Student: The target is a DUF3450 domain-containing protein from Stenotrophomonas, possibly just one domain of it: MRALFPALLVGVSLMGCARQHESEAMDIASSAHEAAAKANRALDDGVASGTTMGNEIEELQNRLDAVEQENRQLRADVDELEHEVRSLKIQSY

The starting design is a 79-residue minibinder: MSAEEILEELEEAAEEFKELPENASIEELLAINRKLIRLAKELVKRGDPAAIDEIAEYIEIIYEGSEAIAELLARERRR

The two are predicted to dock like this:
Amino acid sequence: MRALFPALLVGVSLMGCARQHESEAMDIASSAHEAAAKANRALDDGVASGTTMGNEIEELQNRLDAVEQENRQLRADVDELEHEVRSLKIQSY
Amino acid sequence: MSAEEILEELEEAAEEFKELPENASIEELLAINRKLIRLAKELVKRGDPAAIDEIAEYIEIIYEGSEAIAELLARERRR
């Protein structure tokens, strides 16, 4: 079993409900987690407060896309590494 | 850096990966994966046959990290 199921939402959490401007969060993950849970419920209800919530949803989606793109690039890098390692092992024969 | 020094740093980074708490962030996983990939690339550049045999284990760890990140992204999108 992997212990890699963190409450990852800390990295995409919104501090404070509909406001994007938060101070530096030295608070514990539980405080950030609670704020994110509240914001996520509002977002899931389909724009509970109009354009402000629509902008927050779009921003979150853009951030998730950027992380996915970086992860794809890392995957491509390791695929290239595996290829090179295999080639070097063949030379060893 | 010598191949032995690179291998020591790879071991340390792999240990950091294994020690990540269950609530580690996507950013923490990305940072460790970047480090592992950079070190593995340096090791391949050295071309030491013995070190190359050891790289496969670290490549597997990098794939595990990448899959964990993809799974966490998928969960975020389902919410």

Where is the site?

Tutor: Along a helical stretch of the target, from Q61 to S92. All structures and binding outcomes here are computed predictions, and none is a measurement. Each round mutates the binder and compares it with the reference, the best design so far.

Student: The starting design has no reliable pose, so its contacts are unknown. Could E22N/E64D, in a loop and helix 3, give it a tighter hold?

Tutor: No, the predicted hold stays similar. Removing one charge and shortening another acidic side chain leaves the placement uncertain, and the reference stands.

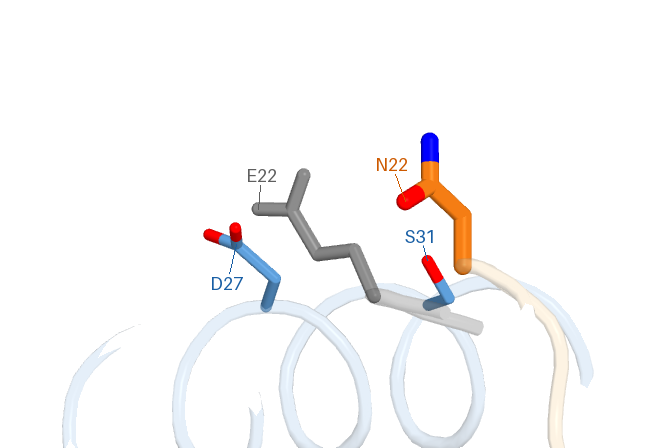
E22N near target D27 and S31, with the old side chain gray, the new one orange and target residues blue. Only one of the repeated predictions is pictured each time, with dashes for its possible hydrogen bonds; a bond that most other predictions lack is treated as absent in the text.

Student: Does E76N, removing a charge from helix 3, leave binding unchanged?

Tutor: Yes, essentially unchanged in the prediction. There is still no dependable pose, so it is not kept.

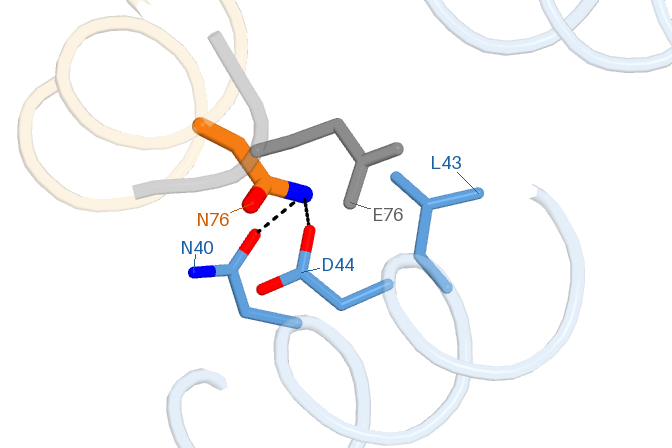
E76N with target N40, L43 and D44.

Student: Is P21W, putting a large aromatic in the loop, expected to keep, gain or lose binding?

Tutor: Likely to keep about the same level. The added hydrophobic surface does not settle the binder anywhere, and we stay with the start.

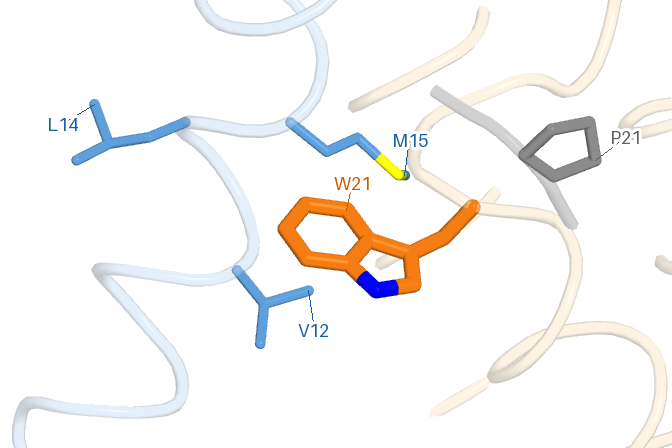
P21W with target V12, L14 and M15.

Student: Weaker or stronger with L30V/S66L, in helices 2 and 3?

Tutor: Stronger, by prediction, and this becomes the reference. A credible pose appears: V30 rests against target E70, while L66 lies against target L74 and R75 and shares a backbone hydrogen bond with N71. Leucine plausibly offers a nonpolar surface that serine cannot, though the two mutations share the credit.

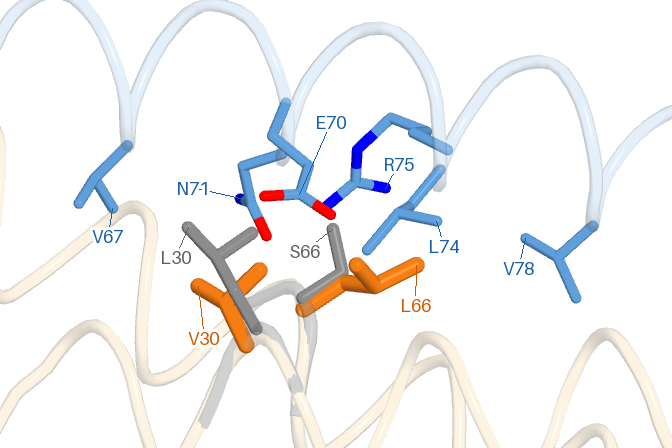
L30V/S66L with target E70, N71, L74 and R75.

Student: Could V30A, trimming the side chain that meets target E70, tighten the hold?

Tutor: No, the modelled hold is looser, so V30 stays. Alanine only grazes target V67 and E70. The binder shifts, bringing V44 to target E84 and L66 to target V78, but a lone methyl seems too small here.

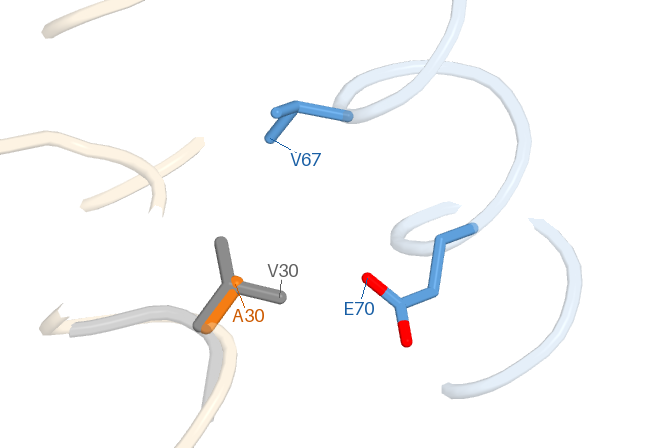
V30A with target V67 and E70.

Student: Loop residue A24 has no steady target contact. R77, in helix 3, leans on target L64 and forms salt bridges with D65 and E68. Does A24V/R77W leave binding unchanged?

Tutor: No, predicted binding goes down, and both are dropped. The pose is no longer reliable. Tryptophan cannot form those salt bridges, a likely cause, although A24V may contribute.

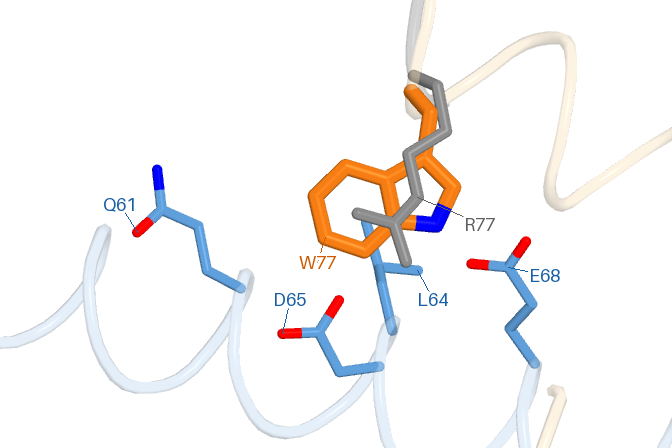
R77W with target Q61, L64, D65 and E68.

Student: Neither E15 in helix 1 nor A68 in helix 3 consistently touches the target. Should E15H/A68S keep, gain or lose binding?

Tutor: It is expected to keep it, so the reference stands. S68 hydrogen-bonds to target H33, while H15 finds no partner. In a shifted pose, binder K18, L29 and Y63 reach target S31, A36 and R75 respectively, with no evident benefit.

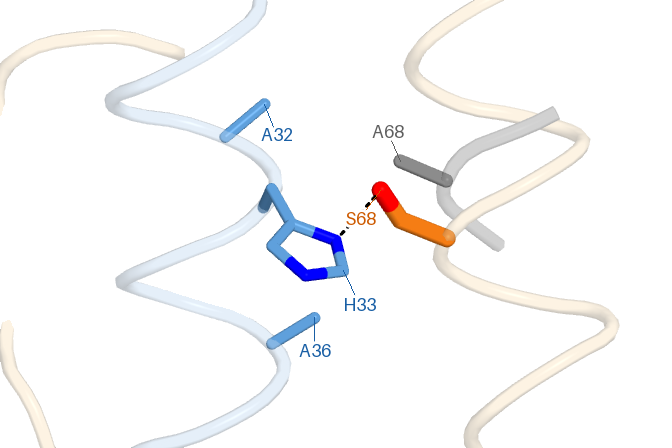
A68S with target A32, H33 and A36.

Student: I26, at the start of helix 2, touches target V67. L73, in helix 3, touches target L64, V67 and E68. Weaker or stronger with I26P/L73I?

Tutor: Computed to be stronger, and both go forward. P26 keeps target V67, and I73 keeps V67 and E68 but leaves L64. As the binder moves, V30 gains target V67 and V44 gains E84, while E27 stops packing against target R63. The fit around V67 may improve, but neither mutation is isolated.

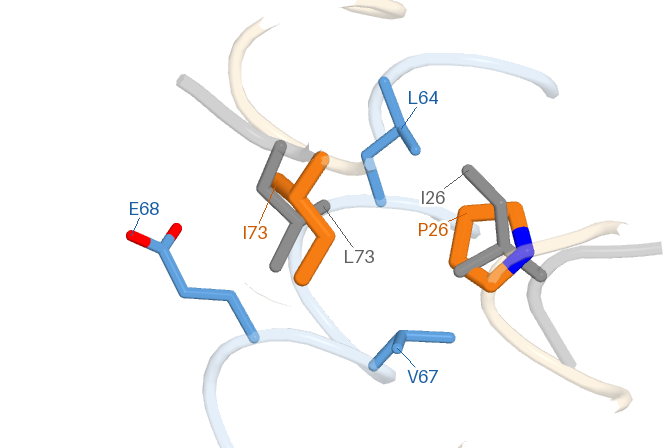
I26P/L73I with target L64, V67 and E68.

Student: R75, in helix 3, has no lasting target contact, while R77 pairs with target D65 and E68. Could R75Y/R77E tighten the hold?

Tutor: No, the predicted hold is far looser, and both are discarded. The pose changes and Y75 meets target A36, but E77 puts a negative charge beside target D65 and E68. Turning attraction into repulsion probably explains much of the loss.

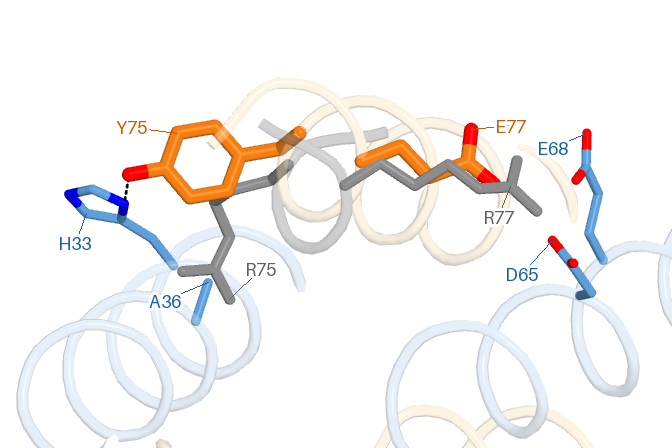
R75Y/R77E with target A36, D65 and E68.

Student: E67, in helix 3, only brushes target R75. Does E67A leave binding unchanged?

Tutor: No, modelled binding goes down, so E67 stays. Alanine makes no steady contact, and the binder shifts, with Y63 meeting target R75. The contacts explain little, though glutamate may offer that arginine some longer-range attraction.

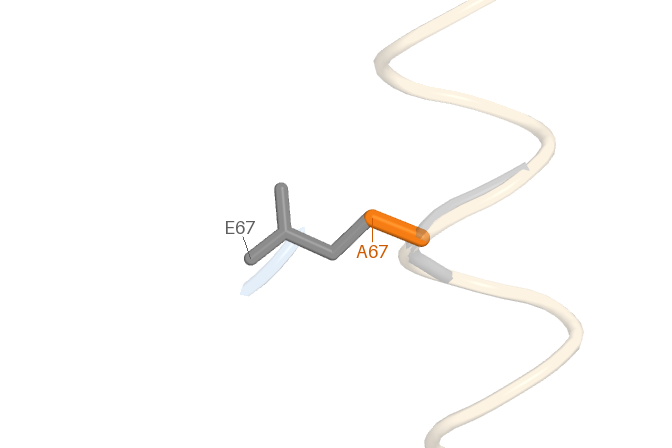
E67A, with no target residue close enough to be drawn.

Student: P26 sits against target V67. Is P26V expected to keep, gain or lose binding?

Tutor: Likely to lose it, so proline remains. Valine still touches target V67, but the pose moves. Proline fits well at the start of a helix, so its advantage may be backbone geometry.

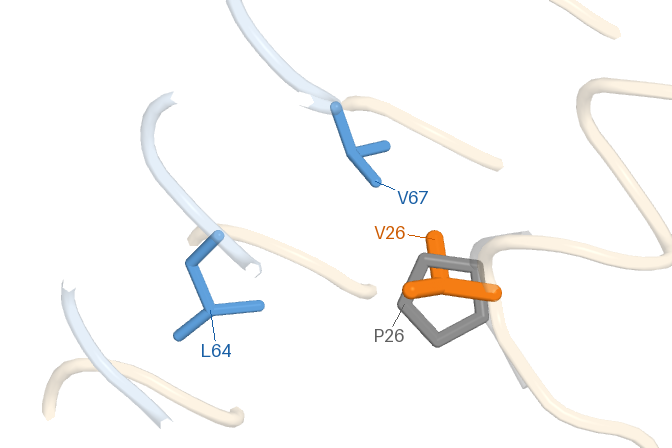
P26V with target L64 and V67.

Student: F17, in helix 1, has no regular target contact, and I62, in helix 3, touches target V78. Weaker or stronger with F17T/I62M?

Tutor: Weaker in the model, and neither is kept. M62 reaches target V78 and L81. In the altered pose, T17, I61 and L66 meet target L8, F5 and V78 respectively, but K41 loses target L81 and I59 loses V78. Replacing phenylalanine might also disturb the binder's core.

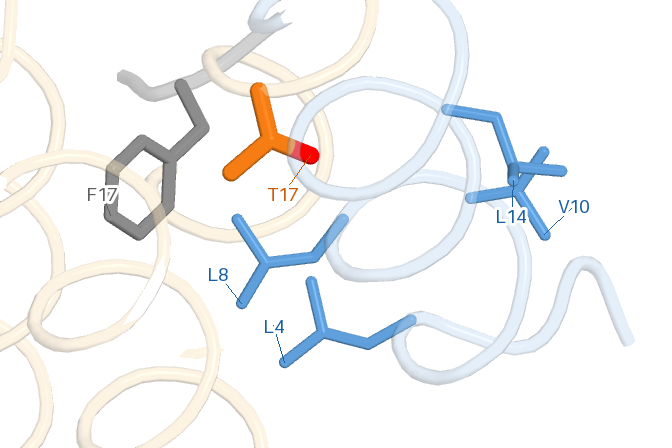
F17T with target L4, L8, V10 and L14.

Student: I73 lies against target V67 and E68, and R77 against L64, D65 and E68. Could I73M/R77F tighten the hold?

Tutor: No, the computed hold is far looser, with no trustworthy pose, so the reference stands. Every R77 replacement so far removes the positive charge and fares worse, which suggests the charge matters, though each comes with a second mutation.

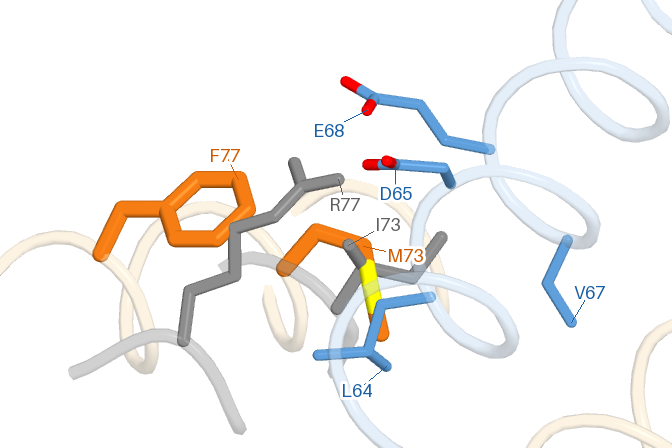
I73M/R77F with target L64, D65, V67 and E68.

Student: In helix 3, Y63 packs against target V78 and E82 and hydrogen-bonds to D79, while E71 has no steady contact. Does Y63H/E71A leave binding unchanged?

Tutor: No, predicted binding drops sharply, and both are rejected. H63 keeps target V78 and hydrogen-bonds to E82, but loses D79. The binder shifts, and L66 gains target V78 as I59 loses it. Histidine may lack tyrosine's reach, although E71A could contribute.

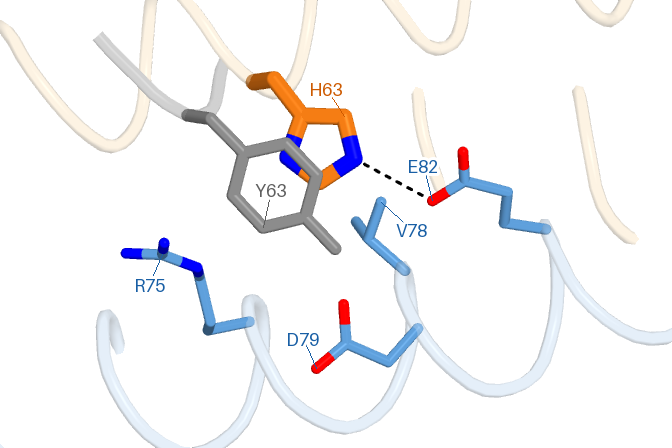
Y63H with target R75, V78, D79 and E82.

Student: A40, in helix 2, grazes target L81, and I61, in helix 3, has no consistent target contact. Should A40G/I61T keep, gain or lose binding?

Tutor: It is expected to lose a great deal, so neither is retained. Their own contacts hardly change, and I37 gains target D77, but K41 loses target L81 and I59 loses V78. Glycine favors helices poorly and threonine is less hydrophobic than isoleucine, so the binder's own fold may suffer.

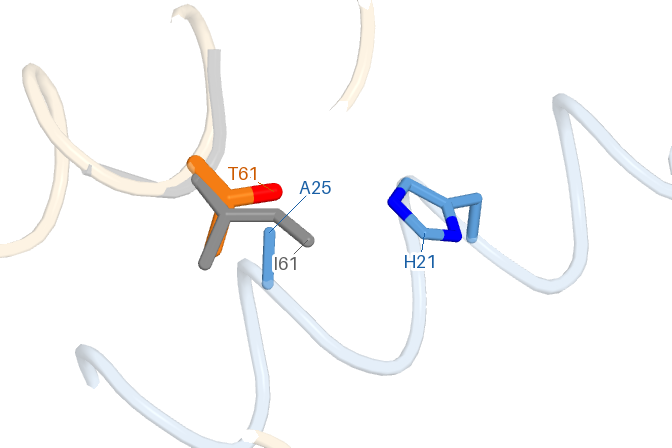
I61T with target H21 and A25.

Student: K41, in helix 2, touches target L81 and forms a salt bridge with D77. I59, in helix 3, contacts target V78, L81, E82 and V85. Weaker or stronger with K41M/I59F?

Tutor: Predicted to be weaker, and the reference holds. F59 has the same neighbors, while M41 keeps only target L81. The missing salt bridge is a plausible cause, but the bulkier ring may also fit less well.

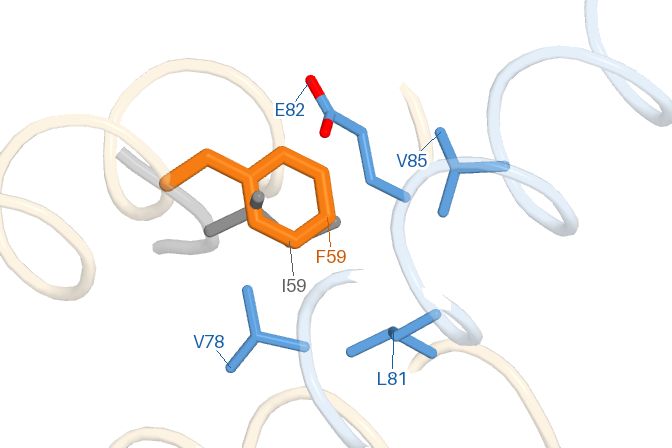
I59F with target V78, L81, E82 and V85.

Student: I69, in helix 3, rests on target N71. Could I69T tighten the hold?

Tutor: Yes, the modelled hold is tighter, making this the reference. T69 still touches target N71, and a shift brings V30 to that asparagine and Y63 to target R75. A smaller, polar side chain probably suits this polar neighbor, though no new hydrogen bond appears.

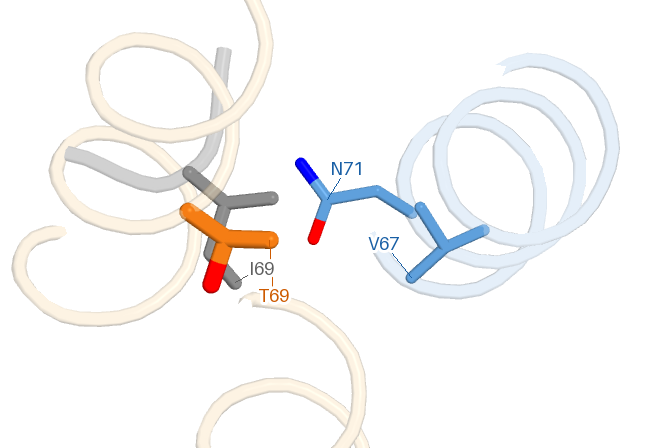
I69T with target V67 and N71.

Student: Neither A56 in helix 3 nor R79 at the binder's tail has a steady target contact. Does A56E/R79Q leave binding unchanged?

Tutor: No, predicted binding goes up, and both are kept. E56 lies against target V85 and forms a salt bridge with K89, while Q79 stays free. With the pose shifting, binder D53 gives up its bridge to K89, and K41 and Y63 lose packing against target D77 and E82 while retaining polar links to them. E56 looks the likelier contributor, but is not tested alone.

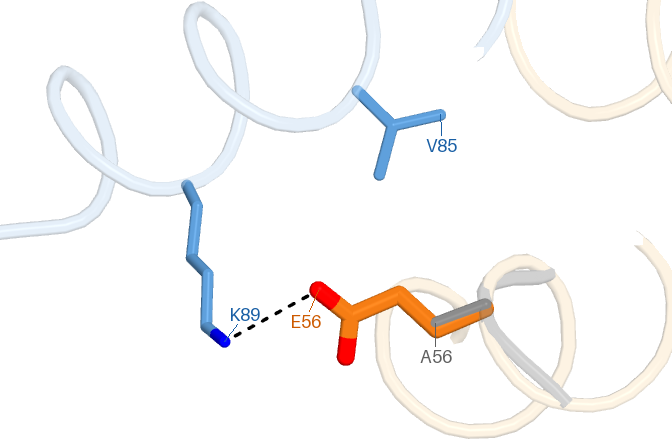
A56E with target V85 and K89.

Student: Which design is best overall?

Tutor: That one, carrying I26P/L30V/A56E/S66L/I69T/L73I/R79Q. It has a confidently modelled interface and is predicted to bind far better than the start: MSAEEILEELEEAAEEFKELPENASPEELVAINRKLIRLAKELVKRGDPAAIDEIEEYIEIIYEGLEATAELIARERRQ

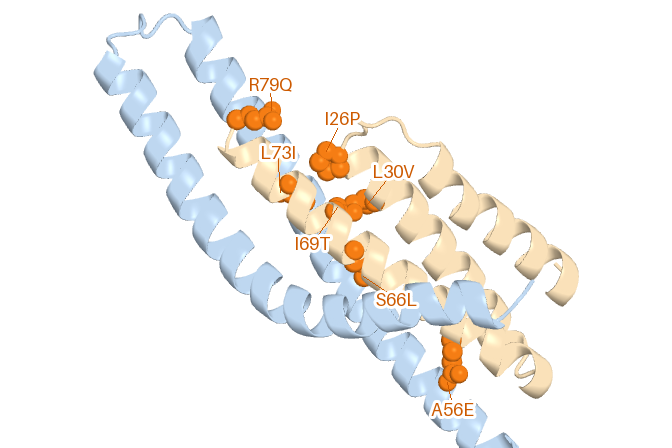
The final complex, with the target pale blue, the binder pale orange and side chains that differ from the start as orange spheres.

Student: What does this target want from a binder?

Tutor: The predictions favor two helices covering its nonpolar stripe. Binder P26, V30 and I73 gather around target V67. Binder I37, I59, I62 and L66 supply aliphatic side chains along target L74, V78 and L81, and binder I55 and I52 continue to target V85 and L88.

Along the edges, they favor complementary charges: binder R77 for target D65 and E68, R34 for E70, K41 for D77, E27 and E76 for R63, and E56 for K89. Binder Y63 hydrogen-bonds to target D79 and E82, and the small, polar T69 suits target N71. Several of these roles rest only on modelled contacts or paired mutations.

The predictions argue against acidic or aromatic residues at binder position 77, alanine at 30 or 67, and valine in place of P26. They also suggest caution in changing Y63, K41 or I59, or residues that may support the binder's fold, such as A40 and I61.